The target is phosphoglycerate mutase from Flavobacteriaceae.

Target sequence: MRYLLLVLSIICFSCGNDTKQATVSEETTTTTYYLIRHAEKDRNTTDNPELTEQGKKRAAHWADHFKNIDLDAVYSTNYKRTLATAAPTAQKKGLTVQQYDPTKLYDENFQKATFGKNVLIVGHSNTTPTFVNTILGDHRYGDIPDTENGMLYTVWVHDNGTKAVREEKIPVN

Starting binder: QVKIYFDQPIEEDIDIEAEDGIAYRIDKDGNLSPLTEAEKELFLKLAKDFDIELDEEFLEKLKKQ

Structure prediction before any mutation:
């Protein structure tokens, strides 16, 4: 007969009713995405245009905007205008610009690589709002107007599934 | 212009959008309703939960709503 296993295991071990509640603390990990469109492009070039001089000033202004905001990673599509928009910020932060595939936005590998981090993502008038919508799982934001290069989307993602978005225009002098 | 949107999952029932200190509750059909005082407190709690800073002009407008 074997018995009877051991009820003993419950014993409250005694110990400790140690109730240090105190530690509830940390409940969530937040991932923060900052999403922008490339700066002003040369409109006289039909293939892979570079930034205009105004676009270069805006790219430098993004680096100034982020100077007191912690960033852990910088991502860009593989175009001259998006890479040049990302570069001043990445250089100031000591980060390399990582590339993402605009046909595979917010995929599982990207989510794992960015979890709990503060991340700048540089894209295009259609790709950038699509990226935000993909993070939300909803079709909330439309294409950025062709003449708007100063839009900033900030997306907070809690690990409990809640999300927030801030949409603002950042002026340049 | 600053627009803030809170996306809460299923059991919460509350999606809140604020633009320049004017905030609304959004129902499942997309209808906007003004916030009650208790719901304004919820908005501020959500902003704290996400560590979102709101400037004083935004806060003053929200209080007047």
């Amino acid at each position: 007969m074997r018995y009877l296993l051991l009820v003993l295991s419950i014993i409250c071990f005694s110990c400790g009713n140690d109730t240090k509640q105190a530690t509830v603390s940390e409940e969530t990990t937040t991932t923060t995405y900052y999403l922008i469109r490339h700066a002003e492009k040369d409109r006289n070039t039909t293939d892979n245009p570079e930034l205009t001089e105004q676009g270069k000033k805006r790219a430098a202004h993004w680096a100034d905007h982020f100077k007191n905001i912690d960033l852990d990673a910088v991502y860009s599509t593989n175009y001259k205008r998006t890479l040049a928009t990302a570069a001043p910020t990445a250089q100031k932060k000591g980060l390399t610009v990582q590339q993402y595939d605009p046909t595979k936005l917010y995929d599982e590998n990207f989510q794992k690589a960015t979890f709990g981090k503060n991340v700048l993502i540089v894209g295009h008038s259609n790709t950038t709002p699509t990226f935000v919508n993909t993070i939300l799982g909803d079709h909330r934001y439309g294409d950025i107007p062709d003449t708007e290069n100063g839009m900033l989307y900030t997306v907070w993602v809690h690990d409990n599934g809640t999300k927030a978005v801030r949409e603002e225009k950042i002026p340049v002098n | 212009q600053v627009k803030i949107y809170f996306d809460q999952p299923i059991e919460e029932d509350i999606d809140i959008e604020a633009e320049d200190g004017i905030a609304y509750r959004i129902d499942k059909d997309g209808n906007l309703s003004p916030l009650t005082e208790a719901e304004k407190e919820l908005f501020l709690k959500l902003a704290k939960d996400f560590d979102i800073e709101l400037d004083e002009e935004f806060l003053e407008k929200l209080k007047k709503q």

Every structure here is a computed model, so each effect on binding is a prediction rather than a measurement.

## Round 1

Is a binder carrying I4W and E17H a weaker or stronger partner for the target? Weaker, the prediction says, so we keep the starting design. On the binder's first strand, W4 rests against the target's R166 just as I4 does. On the second, E17 forms a salt bridge with the target's R140, whereas the largely uncharged H17 finds no lasting partner. Losing that charge pair may contribute, though the two replacements are not tested separately.

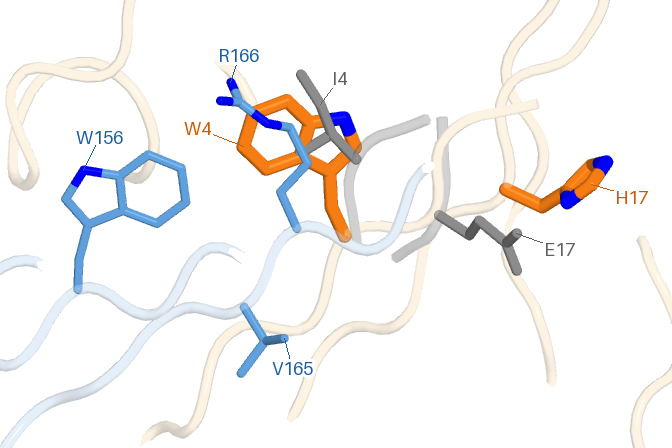
I4W and E17H near the target's W156, V165 and R166, with old side chains in gray (overlaid on the new pose), new ones in orange and target residues in blue. These views use one predicted model apiece and draw its polar contacts as dashes; only those that persist from model to model count as bonds in the text.

## Round 2

If we make D7E, P9K and E53K, would you call the result a stronger or weaker binder? Weaker, by prediction, and we set it aside. D7 pairs its backbone with the target's K163, the loop residue P9 leans on the target's T162, and E53 grazes its R166. The variant has no reliable placement, but trading rigid proline for flexible lysine could loosen the loop after the first strand.

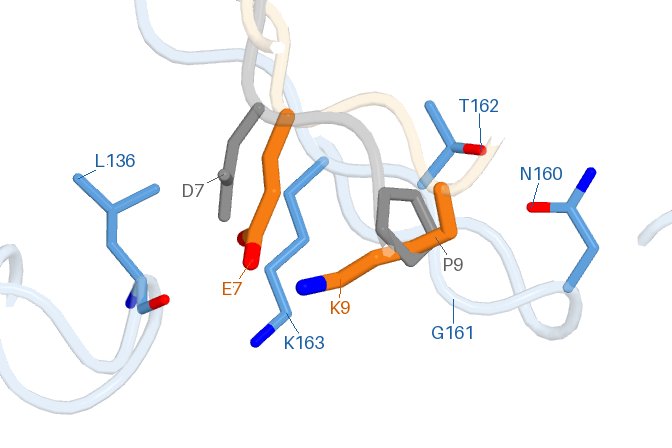
D7E and P9K beside the target's N160, G161, T162 and K163.

## Round 3

Should F50K with I52Q and E53K count as a gain in binding? No, the predicted loss is large. F50, on the binder's first helix, nestles among the target's W156, H158, T162, K163 and A164, and I52 in the following loop also meets W156. The variant's position is uncertain, but charged and polar side chains probably make poor substitutes on this partly aromatic patch.

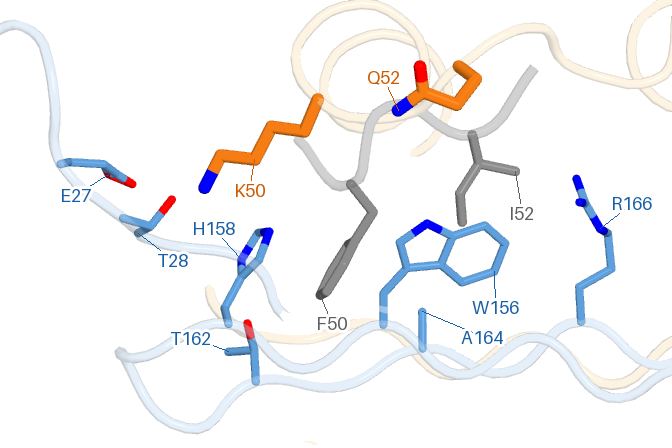
F50K and I52Q, overlaid on the earlier pose, near the target's W156, H158, T162 and A164.

## Round 4

If V2I and Y5N were the only differences from the best design so far, would binding stay the same? No, it is expected to fall sharply. V2 touches the target's R166, while Y5 lays its ring against the target's L136 and R140 and pairs its backbone with V165. No dependable pose emerges. Isoleucine adds just one carbon, so the lost ring is the likelier cause.

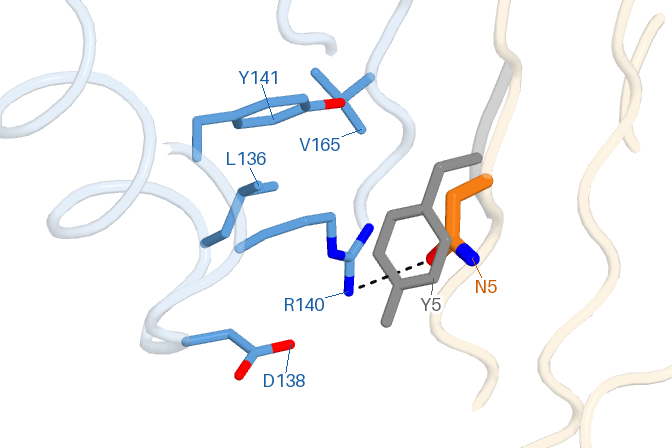
Y5N with the target's L136, D138, R140, Y141 and V165.

## Round 5

After Q8H and P9Y, does the binder hold the target more or less avidly? Less avidly, the model suggests. Both loop positions lie by the target's T162, Q8 brushing it and P9 sitting against it. Where the new rings go is unclear. As in round 2, removing proline may cost the loop its shape.

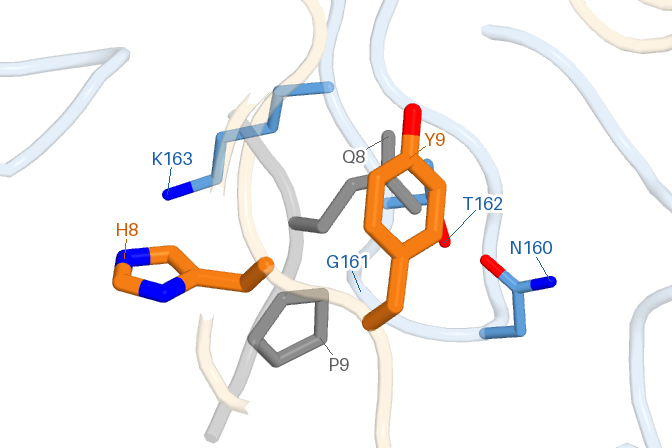
Q8H and P9Y beside the target's N160, G161, T162 and K163.

## Round 6

Do K3E, I4S and E17K make a weaker or stronger partner? Much weaker, it appears from the model, which cannot settle on a pose. K3 lies against the target's E167 and shares a backbone hydrogen bond with it, so glutamate here would bring two acids together. K17 would likewise face a like charge in the target's R140, and S4 offers its R166 less surface than isoleucine does. Any of these could hurt.

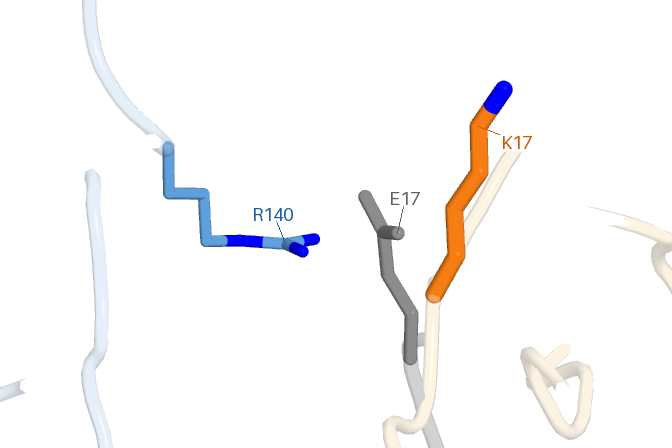
E17K, overlaid on the earlier pose, with the target's R140.

## Round 7

With D7N and E11G, would you call the binder stronger or weaker? Neither; predicted binding is comparable, and the starting design stays. N7 gives up the packing of D7 against the target's K163 but keeps their backbone hydrogen bond, which needs no charged side chain. Loop position 11 has no regular contact either way.

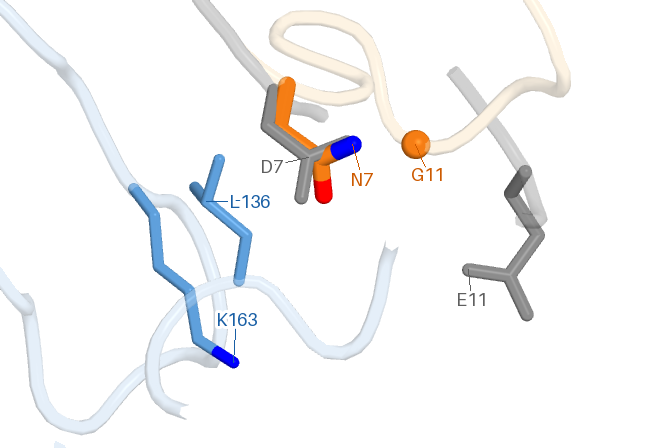
D7N and E11G, with the target's L136 and K163.

## Round 8

Should Q1S with Q8L be considered a gain in binding? Yes, it is predicted to gain, and this becomes the best design so far. Q8 only skims the target's T162, whereas L8 packs against it, plausibly because leucine suits threonine's methyl group. S1 still brushes the target's E167 and E168, though no longer K169. Elsewhere, the binder's F50 gains a backbone hydrogen bond to the target's W156, and K3 stops packing against the target's E167. Neither replacement can claim the credit alone.

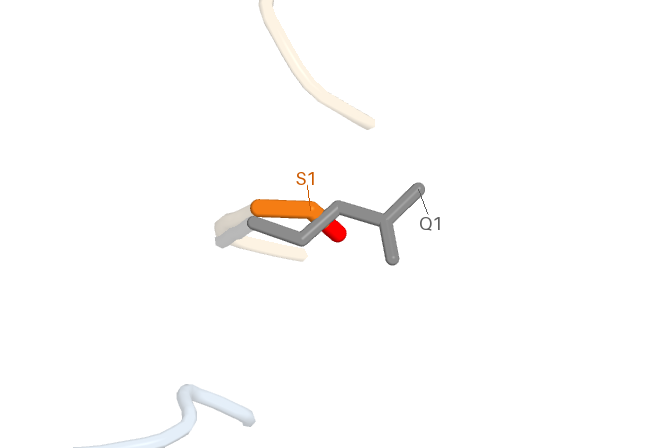
Q1S, with no target residue close enough to be drawn.

## Round 9

If only K45R, D51E and I52F set a variant apart from the best design so far, would binding hold steady? No, it is computed to drop steeply, leaving no trustworthy pose. Of the original residues, only I52 consistently touches the target, at W156. Phenylalanine is also hydrophobic, so shape may be the difficulty, unless the two milder replacements disturb the binder's helix and loop.

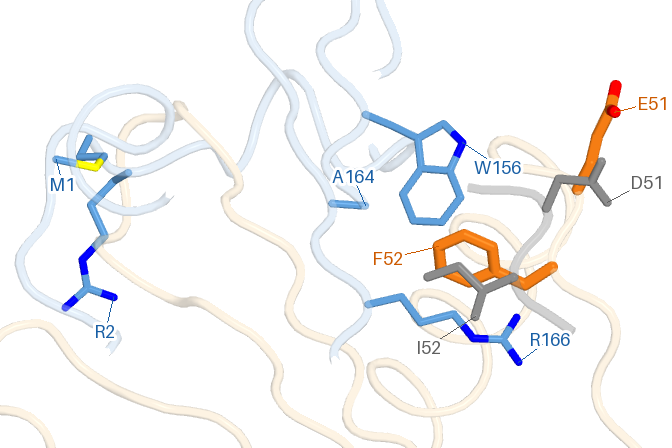
I52F and D51E near the target's W156, A164 and R166.

## Round 10

After D7W, P9M and E17I, is the target bound more or less avidly? Far less avidly, by prediction, and with no clear placement. In the best design so far, D7 pairs with the target's K163, P9 meets its G161 and T162, and E17 has no steady partner. Extra hydrophobic bulk does not seem to make up for the proline and two acids removed.

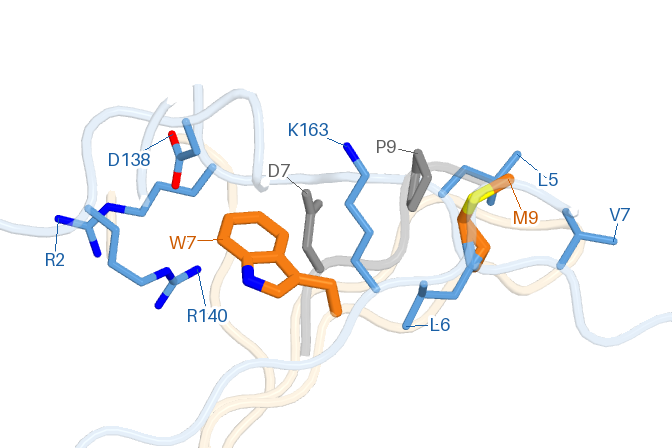
D7W and P9M near the target's D138, R140 and K163.

## Round 11

Is the K3R, I52E variant a weaker or stronger partner? Much weaker, the calculation indicates, and its pose is unresolved. K3 bonds to the target's E167 through its backbone, as arginine could too. Suspicion therefore leans toward I52E, which offers the ring of the target's W156 a charge in place of a hydrocarbon.

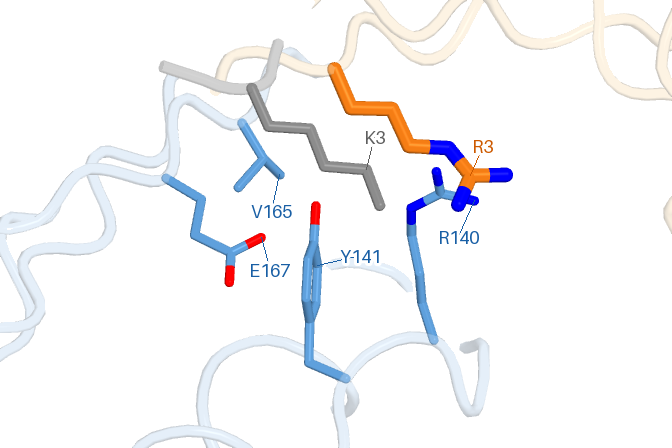
K3R, overlaid on the earlier pose, with the target's R140, Y141, V165 and E167.

## Round 12

If we make S1Q and D15Y, is the result a stronger or weaker binder? Far weaker in the model, with no convincing pose. S1 only grazes the target's E167 and E168, and D15, on the second strand, has no lasting contact, so the contacts do not explain this. Since the starting design accommodates Q1, D15Y is the more plausible cause.

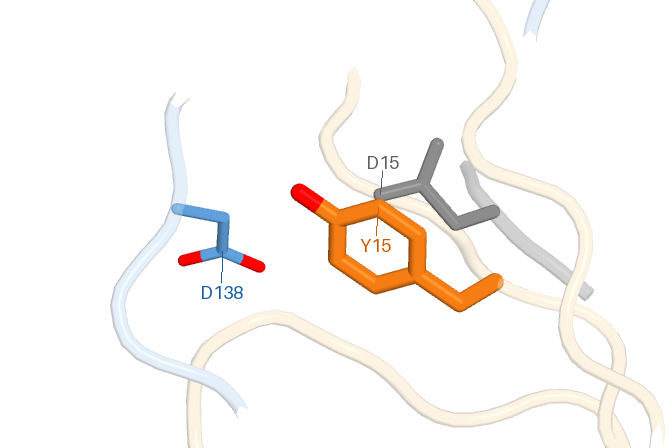
D15Y with the target's D138.

## Round 13

Should K3R, F50D and I52W together count as a gain? No, predicted binding falls heavily. The variant cannot be placed with confidence, so we reason from the old contacts. Arginine could keep the backbone bond from position 3 to the target's E167, but small, charged aspartate can hardly cover the target's W156 to A164 patch as F50 does. Tryptophan may also be too bulky for the place of I52.

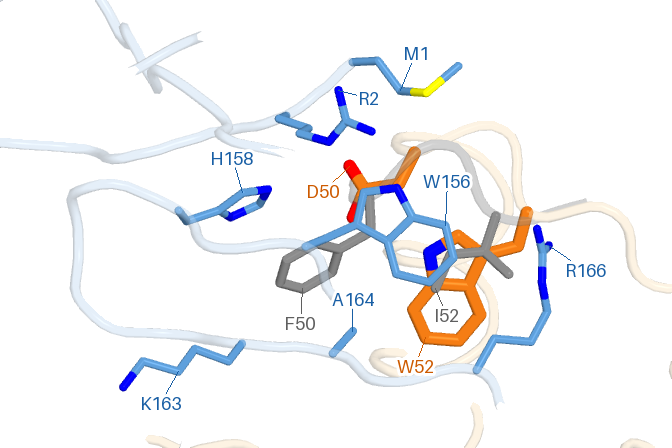
F50D and I52W, overlaid on the earlier pose, near the target's W156, H158, K163 and A164.

## Round 14

If Y5W and F50T were the only differences, would binding remain the same? No, a large decrease is predicted, and the pose is uncertain. Tryptophan may not fit where Y5 meets the target's L136 and R140, while threonine lacks the broad face that F50 presents to the target's W156 and H158.

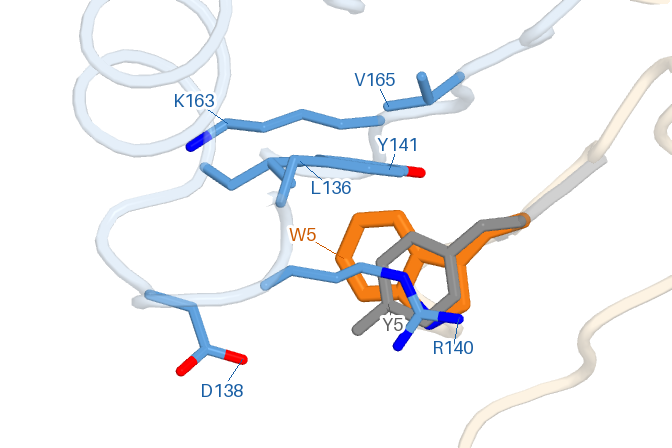
Y5W, overlaid on the earlier pose, among the target's L136, R140, Y141 and V165.

## Round 15

After K45R and F50A, does the binder hold on more or less avidly? Much less avidly, according to the model. Position 45 has no steady contact before or after. A50 keeps the backbone hydrogen bond and some packing with the target's W156, but loses H158, T162, K163 and A164. The binder's Y5 also slips off the target's L136. Every variant lacking F50 fares badly, which suggests that its ring anchors the interface.

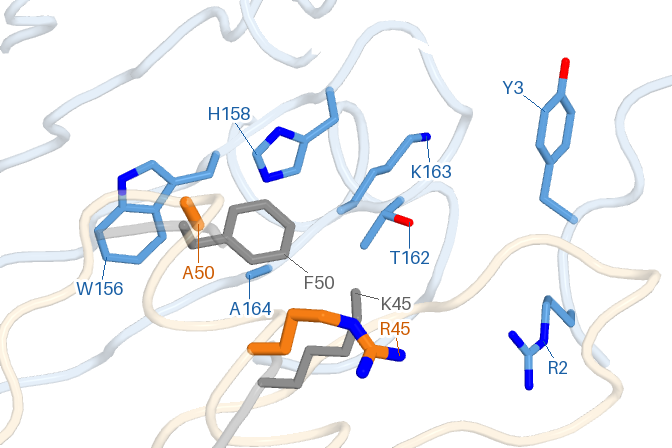
F50A and K45R near the target's W156, H158, T162, K163 and A164.

## Round 16

Do F6V and K48Y give a weaker or stronger partner? Far weaker, by prediction, with no reliable pose. F6 reaches from the first strand to the target's A164, while K48 on the first helix has no regular partner. Valine may be too short to fill the space over so small a residue as alanine.

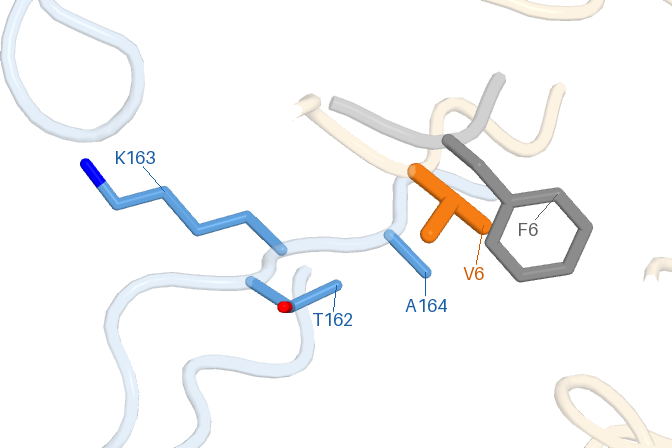
F6V, overlaid on the earlier pose, with the target's T162, K163 and A164.

## Round 17

With D7N, Y24R and L62F, would you call the binder stronger or weaker? Stronger, the model says, and all three are carried forward. N7 keeps both the backbone bond and the packing with the target's K163. Positions 24, on the third strand, and 62, on the second helix, make no steady target contact in either form. K3 packs against the target's E167 again, while F50 loses its backbone bond to the target's W156. Since D7N with E11G is neutral in round 7, the outlying replacements may help indirectly.

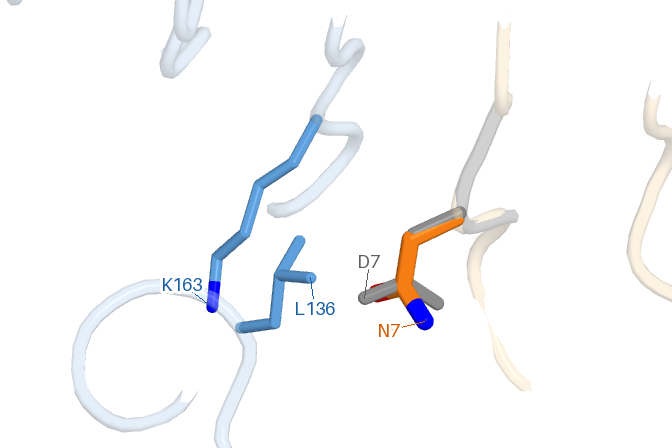
D7N with the target's L136 and K163.

## Round 18

Should E12K with I14F be considered a gain in binding? Yes, a gain is predicted, and both join the best design so far. Neither loop position steadily touches the target, before or after, so the contacts offer no explanation. A change in the binder's own packing or charge is one possibility.

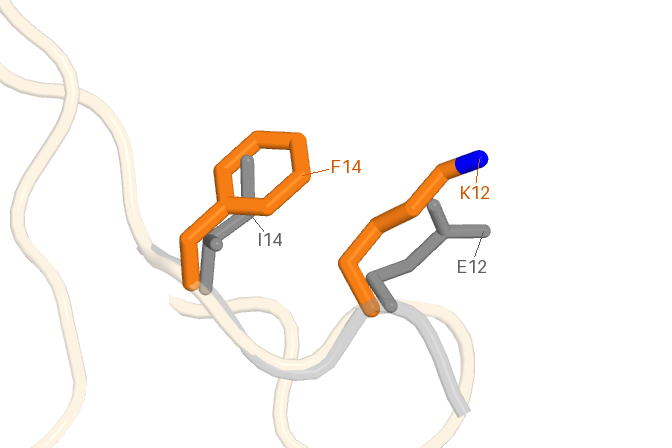
E12K and I14F, with no target residue near enough to be drawn.

## Round 19

If L8I and L46F were the only differences from the best design so far, would binding stay the same? No, it is expected to decrease greatly, so neither is kept. L8 and the first helix's L46 both lightly touch the target's T162 at this stage. F46 now packs against it, while I8 loses touch. Perhaps the larger ring crowds this corner; a new contact need not be a useful one.

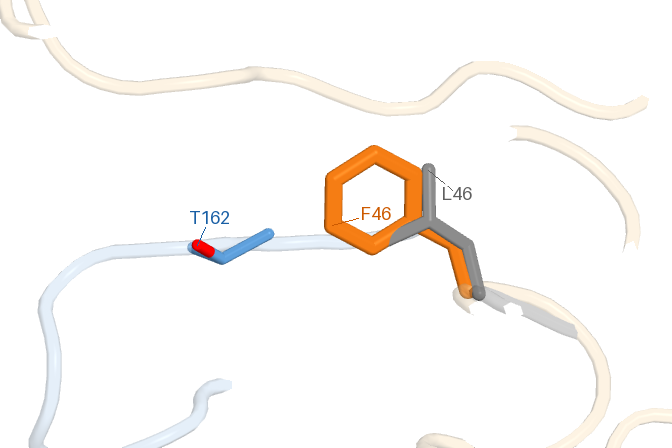
L46F with the target's T162.

## What does this target want?

The best design overall comes from round 18 and carries Q1S, D7N, Q8L, E12K, I14F, Y24R and L62F. It is predicted to bind far better than the starting design, with a confidently modelled interface.

Final binder: SVKIYFNLPIEKDFDIEAEDGIARRIDKDGNLSPLTEAEKELFLKLAKDFDIELDEEFLEKFKKQ

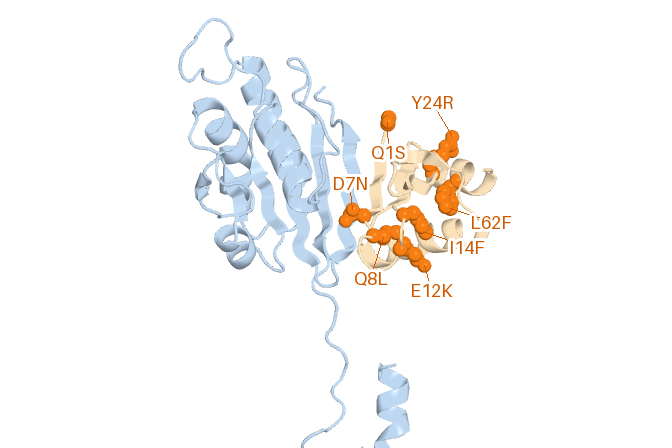
The final complex, with the target in pale blue, the binder in pale orange and side chains that differ from the start as orange spheres.

The predictions favor a binder strand that pairs with the target's strand, through backbone hydrogen bonds from K3 to E167, Y5 to V165 and N7 to K163. Along it, they favor tyrosine at 5 against the target's L136, R140 and V165, phenylalanine at 6 over its A164, and either aspartate or asparagine at 7. At the flanks, the binder's V2 meets the target's R166 and P9 meets G161, while an acid at 17 can form a salt bridge with the target's R140.

They also favor a hydrophobic anchor: phenylalanine at 50 across the target's W156, H158, T162, K163 and A164, with isoleucine at 52 beside W156. Leucines at 8 and 46 are preferred to the isoleucine and phenylalanine pair.

The models argue against small or charged residues at 50, polar or aromatic ones at 52, replacing Y5, F6 or P9, and facing the target's E167 or R140 with a like charge. Because every round combines replacements, these preferences remain inferences, and some predicted gains come from positions with no steady target contact at all.